Researcher: The target is a bacterial restriction endonuclease, an enzyme that cuts DNA. The site combines a short, largely hydrophobic helix, an exposed strand and their adjoining loops.

Target sequence: MPSPQKAKGSNWERDVARFLTTLYGETFIRAPGSGAYVGGVNTKRKEILHEGQIRAFKGDIVPGQSFPKFNAECKSYKAFAFHRLLFPDPLPILEEWISQLMDVADPGDFNILIMKFNHIGKYIAVESKNNTKSKNYIDYWSNTTGSNWRVTNFEEFFSMNSELVKTLSAKH

Starting minibinder: MSRFRIFIKETEDGIDVIIINLDFDIQLSAKFADLKSVALFLETFFLDVSRNKDGTLTVRKGDTETVLNPKESEFEFEMD

This is the structural model for those sequences.
């Protein structure tokens, strides 16, 4: 049986997909087996999948038709200690999540980390190069990408950047 | 176990917050639209924060209490 933490992660993915579907008017769905479907021990399955099927099952969210470059990792966690960002061994959880997100990224993807911390809040992390708008943010340097990421409130992010996300996620 | 220092500074487009772990010289930079958002953020560091009517913040950690003025202020505290 899945742990309560894993069950919460599946619910978060579904909540995000529902939110995005409502926001954009296109169907976003939770990807089955989140990342494990095409990687790791499922290498044989990857070898028999078509290119479109592989794209559809990488990342945590199968995006709407207008969003082929949208690459999302959804994480739900019971607690986050923001002070850990100020230690030499930064919380491996953020670097681990960024690593998971970037492991499946293709060139030109819009990469977005979508986080929920129980009883604290919902947050978005994207690379600063995306030039997203925000009035409330934290800057975070990622050793995994060698770049600055910007962490913002979930609702603020999409209220201010919904069209930018669509543009960055579109076929170029 | 670590000592932290907080700097806040009001700018034309919000309130800049810098937090430094003095023991490792590692810093975190943030920006917030208003003092309410700054207070909520500081509470994630297990600080007790109150907004005052004069536009300042009262910040408490253990027996230490200080008032942060958004123009430019700093506060030191310790945390595990």
């Amino acid at each position: 049986m899945p742990s309560p933490q894993k069950a919460k992660g599946s619910n978060w993915e579904r909540d995000v997909a529902r939110f995005l579907t409502t926001l954009y008017g296109e169907t976003f769905i939770r990807a089955p087996g989140s990342g494990a479907y095409v990687g790791g021990v499922n290498t044989k399955r990857k070898e028999i999948l078509h290119e479109g099927q592989i794209r559809a099952f990488k990342g945590d969210i199968v995006p709407g038709q207008s969003f082929p470059k949208f690459n999302a990792e959804c994480k739900s966690y019971k607690a986050f200690a923001f002070h850990r960002l100020l230690f030499p061994d930064p919380l491996p959880i953020l670097e681990e999540w960024i690593s998971q997100l970037m492991d499946v990224a293709d060139p030109g993807d819009f990469n977005i980390l979508i986080m929920k911390f129980n009883h604290i809040g919902k947050y978005i992390a994207v690379e600063s190069k995306n030039n997203t708008k925000s009035k409330n943010y934290i800057d975070y340097w990622s050793n995994t990408t060698g770049s600055n990421w910007r962490v913002t409130n979930f609702e603020e992010f999409f209220s201010m950047n919904s069209e930018l996300v669509k543009t960055l996620s579109a076929k170029h | 176990m670590s000592r932290f220092r907080i700097f806040i500074k009001e700018t034309e487009d919000g309130i800049d917050v810098i937090i430094i772990n003095l023991d490792f010289d590692i810093q975190l930079s943030a920006k917030f639209a208003d003092l309410k958002s700054v207070a909520l953020f500081l509470e994630t560091f297990f600080l007790d924060v109150s907004r005052n009517k004069d536009g300042t913040l009262t910040v408490r950690k253990g027996d230490t209490e200080t008032v942060l003025n958004p123009k430019e202020s700093e506060f030191e505290f310790e945390m595990d």

How do they meet?

Modeller: All structures and binding changes here are computed, with no measurement to confirm them. Binder strand 3 pairs with the target backbone at Tyr137 and Asp139, while hydrophobic side chains gather around target His83, Leu86, Phe87 and Ile138. Every mutation is in the binder, and every residue I number above 80 is the target's.

Researcher: What happens with Ile26 to Val and Phe41 to Arg?

Modeller: A large predicted loss, with no reliable pose. In the starting design, Ile26 on strand 3 covers Leu86, Phe87 and Pro88, and Phe41 on helix 1 meets Ile138. Shortening one and charging the other may undermine that hydrophobic packing.

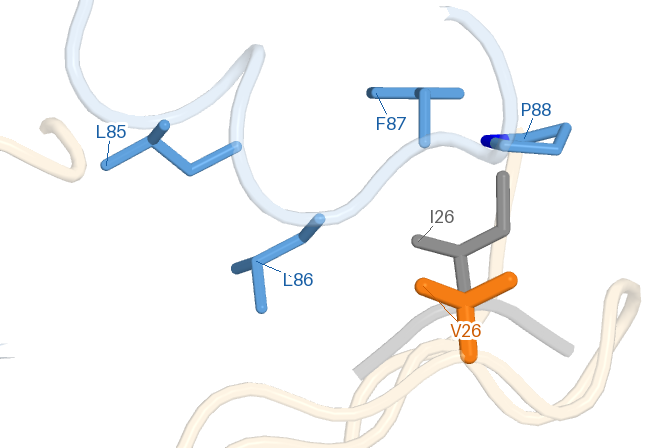
Ile26 to Val near Leu86, Phe87 and Pro88, with the old side chain gray, the new orange and target residues blue. Each close-up shows one of several predicted models, with close polar atoms joined by dashes; the text goes by what most predictions agree on, which may be fewer bonds.

Researcher: And Lys31 to His with Ser37 to Lys?

Modeller: Predicted affinity rises, making this the running best. His31 keeps the backbone hydrogen bond and packing with Tyr137. On helix 1, Lys37 rests against Asn136, which serine only grazed. The longer reach may help, though either mutation could be responsible.

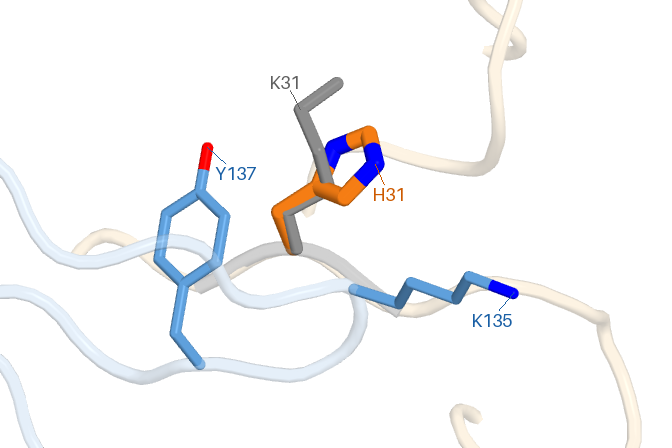
Lys31 to His beside Lys135 and Tyr137.

Researcher: From there, His31 to Ser, Phe45 to Met and Met79 to Tyr?

Modeller: That scores below the running best. Ser31 still pairs with Tyr137, Met45 on helix 1 still meets His83 and Leu86, and Tyr79 on strand 7 adds a hydrogen bond to His83. These contacts don't explain the loss.

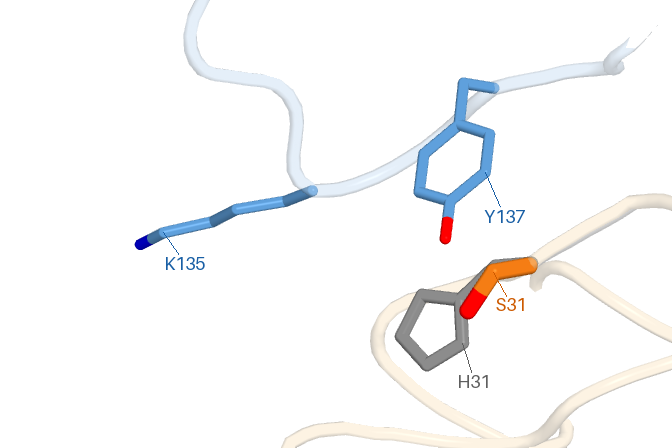
His31 to Ser beside Lys135 and Tyr137.

Researcher: Phe24 to His, Ile26 to Pro and Phe41 to Asn?

Modeller: Predicted affinity falls. Loop residue 24 stays on Pro88, but Pro26 loses Phe87, Asn41 leaves Ile138, and binder Asn21 stops packing on Leu86. Although Phe45 picks up Phe82, hydrophobic coverage seems thinner overall.

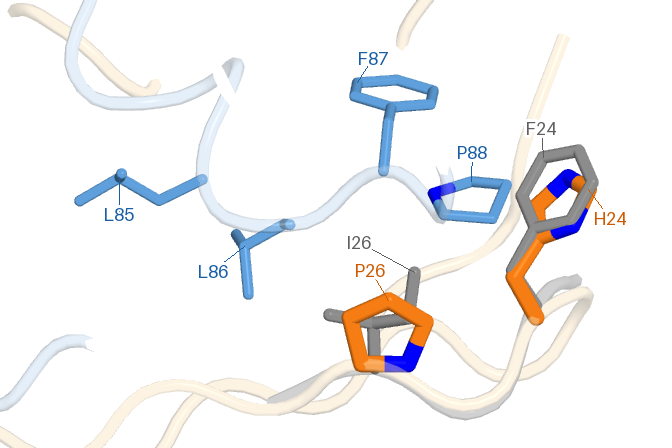
Ile26 to Pro and Phe24 to His near Leu86, Phe87 and Pro88.

Researcher: Ile19 to Val, Phe24 to Tyr and Ser29 to Pro?

Modeller: Together they are predicted to be advantageous and join His31 and Lys37 in the running best. Val19 on strand 2 holds Leu86, and Tyr24 reaches Phe87 as well as Pro88. Pro29 adds packing against Asp139 and keeps their backbone hydrogen bond, presumably through its carbonyl, since proline has no amide hydrogen. The extra packing could explain the gain.

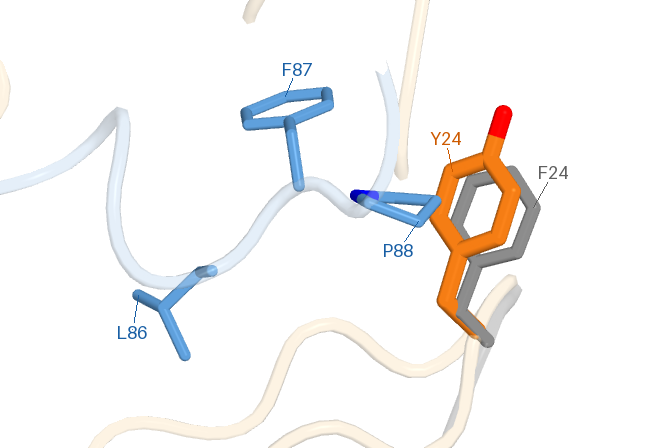
Phe24 to Tyr beside Leu86, Phe87 and Pro88.

Researcher: What about Val19 to Leu, Leu28 to Lys and Phe46 to Thr?

Modeller: Predicted affinity decreases sharply. Leu19 gains Ile138, but Lys28 on strand 3 keeps only Leu86, giving up Leu85 and Ile138. Loop residue 46 leaves His83, Phe41 leaves Ile138, and Pro29 loses Asp139. A charge probably suits this greasy patch poorly.

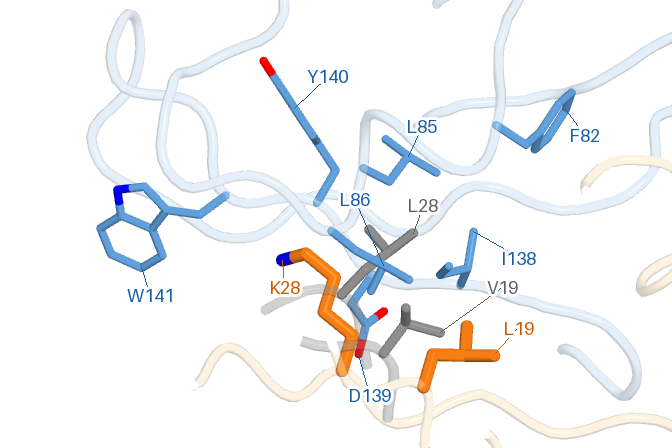
Leu28 to Lys and Val19 to Leu near Leu85, Leu86 and Ile138.

Researcher: Ala30 to Arg, Phe45 to Leu and Met79 to Val?

Modeller: They are predicted to be very damaging, and no dependable pose emerges. Ala30 on strand 3 lies against Ile138, where arginine may not fit. The other mutations shrink side chains that meet His83.

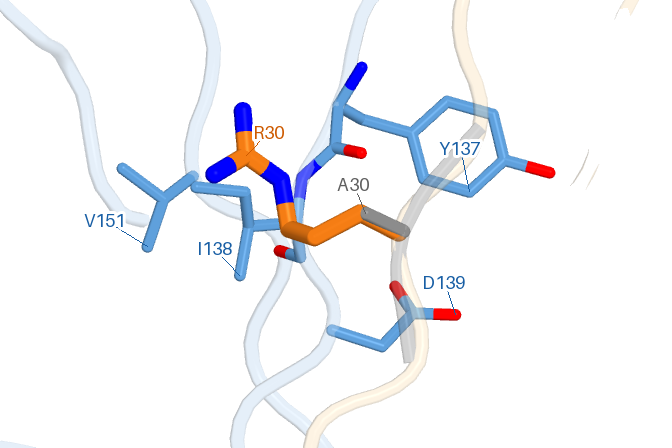
Ala30 to Arg near Tyr137, Ile138 and Asp139, with the variant laid onto the earlier pose.

Researcher: Leu28 to Ala, Ala30 to Gln and Phe45 to Leu?

Modeller: A predicted loss. Ala28 gives up Leu85 and Leu86, Gln30 leaves Ile138, and Leu45 loses Leu86. The binder shifts, with Pro29 pairing with Tyr137 instead of Asp139. Less packing around Leu86 and more bulk at 30 may let the strand slip.

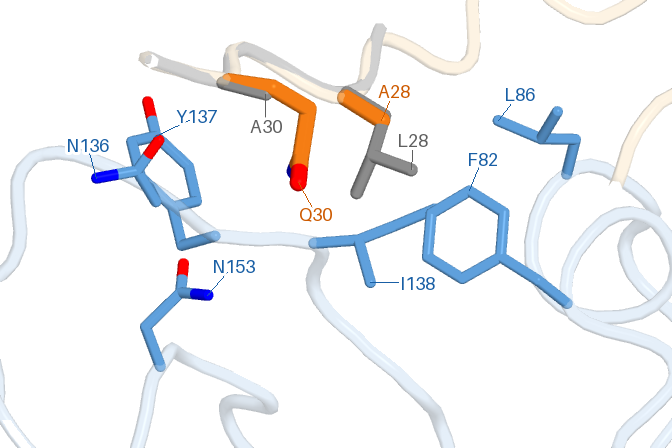
Leu28 to Ala and Ala30 to Gln near Leu86, Tyr137 and Ile138, with the old binder laid onto the new pose.

Researcher: Leu28 to Ile, Ala30 to Leu and Phe46 to Ala?

Modeller: This scores far below the running best. Ile28 keeps leucine's partners and adds Phe82, but Leu30 trades Ile138 for Phe82 and Tyr123, and Ala46 loses His83. The pose moves, breaking the backbone bonds to Tyr137 and Asp139. Even hydrophobic bulk may be unwelcome at 30.

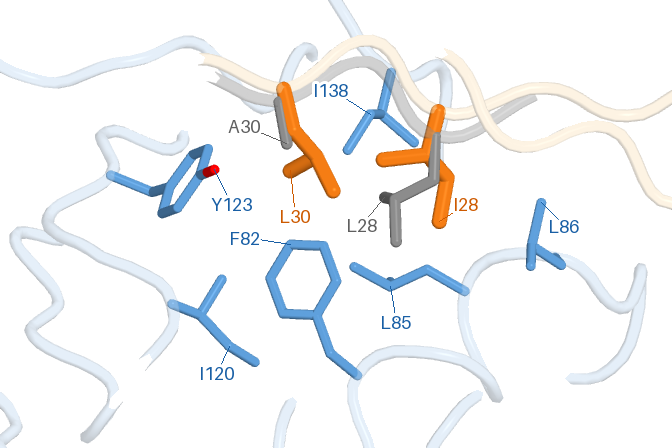
Leu28 to Ile and Ala30 to Leu near Phe82, Tyr123 and Ile138, with the old binder laid onto the new pose.

Researcher: Pro29 to Lys, His31 to Leu and Phe46 to Thr?

Modeller: Predicted affinity falls steeply. Residues 29 and 31 lose their backbone bonds to Asp139 and Tyr137 and merely brush the target. Thr46 leaves His83, and binder Phe32 leaves Asn136. Side chains can evidently influence pairing made through the backbone.

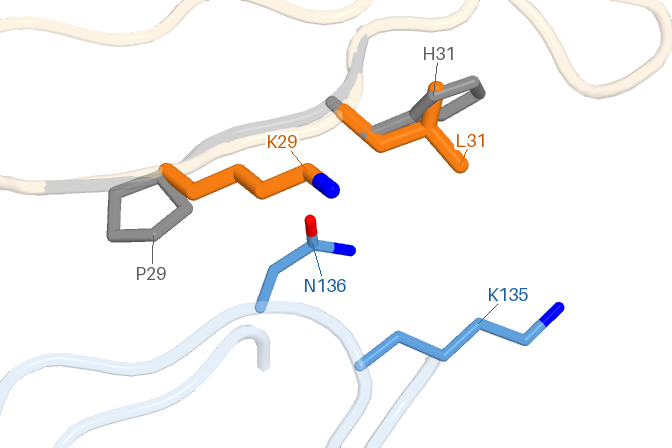
His31 to Leu and Pro29 to Lys near Lys135 and Asn136, with the old binder laid onto the new pose.

Researcher: Val19 to Lys, Lys37 to Arg and Phe41 to Met?

Modeller: The predicted loss is large, and the binder's placement is uncertain. The original residues meet Leu86, Asn136 and Ile138 respectively. Burying lysine beside Leu86 could be costly, but that effect isn't isolated.

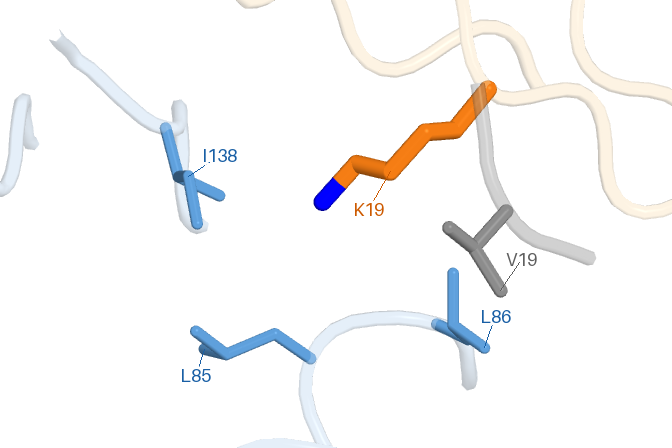
Val19 to Lys near Leu85, Leu86 and Ile138.

Researcher: His31 to Ala, Phe41 to Met and Asp80 to Tyr?

Modeller: That is predicted to be strongly damaging. The binder moves: Ala31 abandons Tyr137, Met41 swaps Ile138 for Ile120, and Pro29 loses Asp139. Terminal residue 80, which skimmed His83 and Phe87, has no lasting contact. The rings at 31 and 41 may help seat the strand.

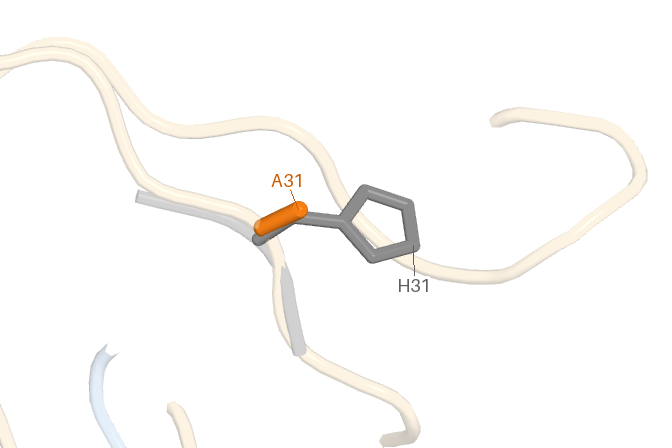
His31 to Ala, with the old binder laid onto the new pose and no target residue close enough to draw.

Researcher: Tyr24 to Trp and Leu28 to Thr?

Modeller: Predicted affinity decreases. Trp24 keeps Pro88 but loses Phe87, while Thr28 keeps Leu86 and Ile138 but loses Leu85. The bigger ring brings no added coverage, and threonine is probably too short and polar here.

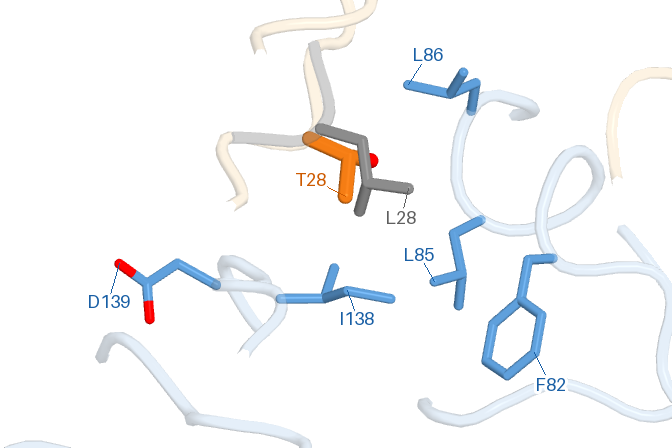
Leu28 to Thr near Leu85, Leu86 and Ile138.

Researcher: Ser2 to Phe, Asn21 to Tyr and Ala30 to Trp?

Modeller: A large predicted loss, without a trustworthy pose. Ser2 on strand 1 touches Phe87, and Asn21 on strand 2 hydrogen-bonds to the Leu86 backbone. Large rings might disrupt those contacts or crowd Ile138 at position 30.

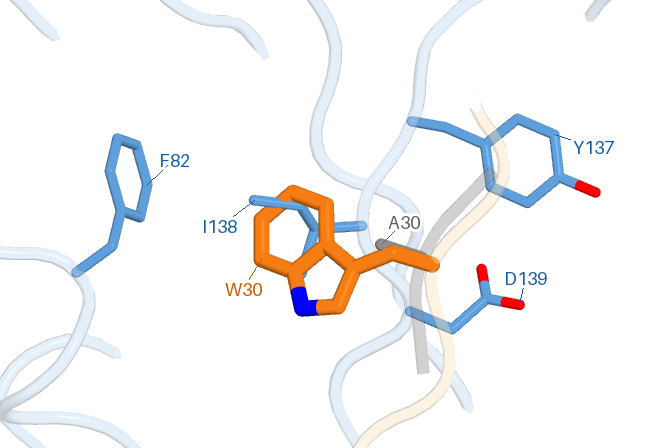
Ala30 to Trp near Phe82, Tyr137 and Ile138, with the variant laid onto the earlier pose.

Researcher: Phe32 to Ala and Phe45 to Tyr?

Modeller: The pair scores far below the running best. Ala32 on strand 3 loses Asn136. Tyr45 retains His83 and Leu86, but the pose shifts and Pro29 unpairs from Asp139. Either the missing ring or the added hydroxyl could be responsible.

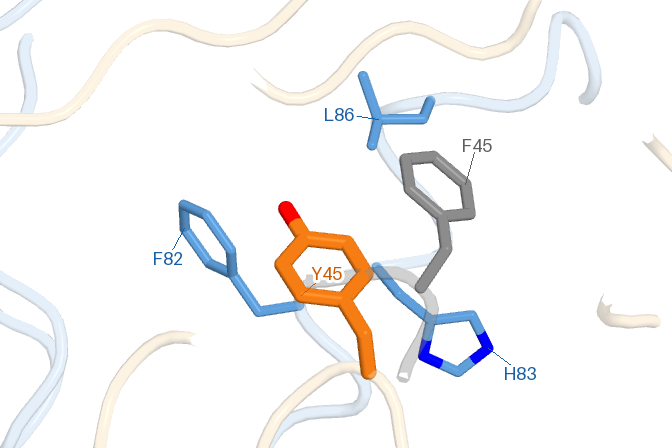
Phe45 to Tyr beside Phe82, His83 and Leu86.

Researcher: Phe4 to Tyr, Ile26 to Leu and Phe46 to Arg?

Modeller: These are predicted to be tolerated, leaving the running best unchanged. Leu26 keeps all of isoleucine's partners. Tyr4 on strand 1 holds Leu86, though it and Ser2 lose Phe87, and Arg46 only grazes His83. Those weakened contacts may be dispensable, which cautions against blaming position 46 for earlier losses.

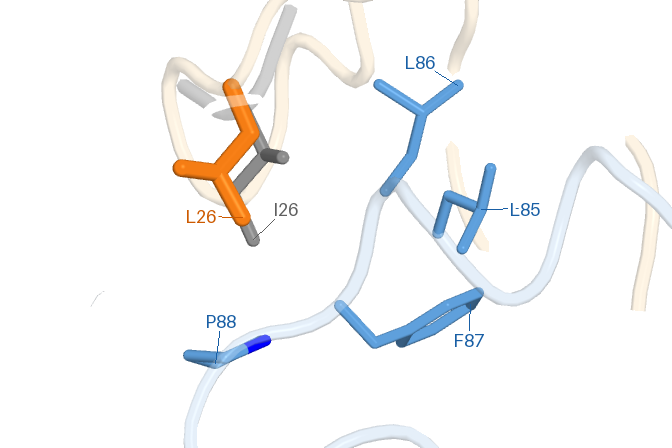
Ile26 to Leu beside Leu86, Phe87 and Pro88.

Researcher: Which design is best overall?

Modeller: The one carrying Val19, Tyr24, Pro29, His31 and Lys37. It has a confidently modelled interface and a large predicted gain over the start.

Final sequence: MSRFRIFIKETEDGIDVIVINLDYDIQLPAHFADLKKVALFLETFFLDVSRNKDGTLTVRKGDTETVLNPKESEFEFEMD

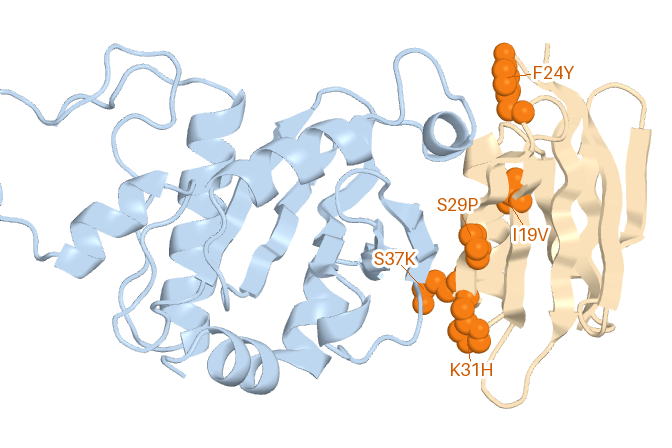
The final complex, with the target pale blue, the binder pale orange and side chains changed from the start as orange spheres.

Researcher: So what does this target want?

Modeller: The predictions favor backbone pairing beside a snug hydrophobic patch, though mutations always came in groups, so individual preferences are inferences. Pro29, His31 and Ala33 bond to the backbone of Asp139, Tyr137 and Lys135, with Phe32 and Lys37 against Asn136. Around Leu86 and Ile138, the favored side chains are valine at 19, isoleucine or leucine at 26, leucine at 28, a small alanine at 30, and phenylalanine at 41 and 45. Asn21 supplies a hydrogen bond, and Tyr24 covers Phe87 and Pro88. Positions 4 and 46 look more forgiving. The predictions argue against bulk at 30, charge at 19, 28 or 41, shorter side chains at 26 or 28, and changes that pull the paired strands out of register.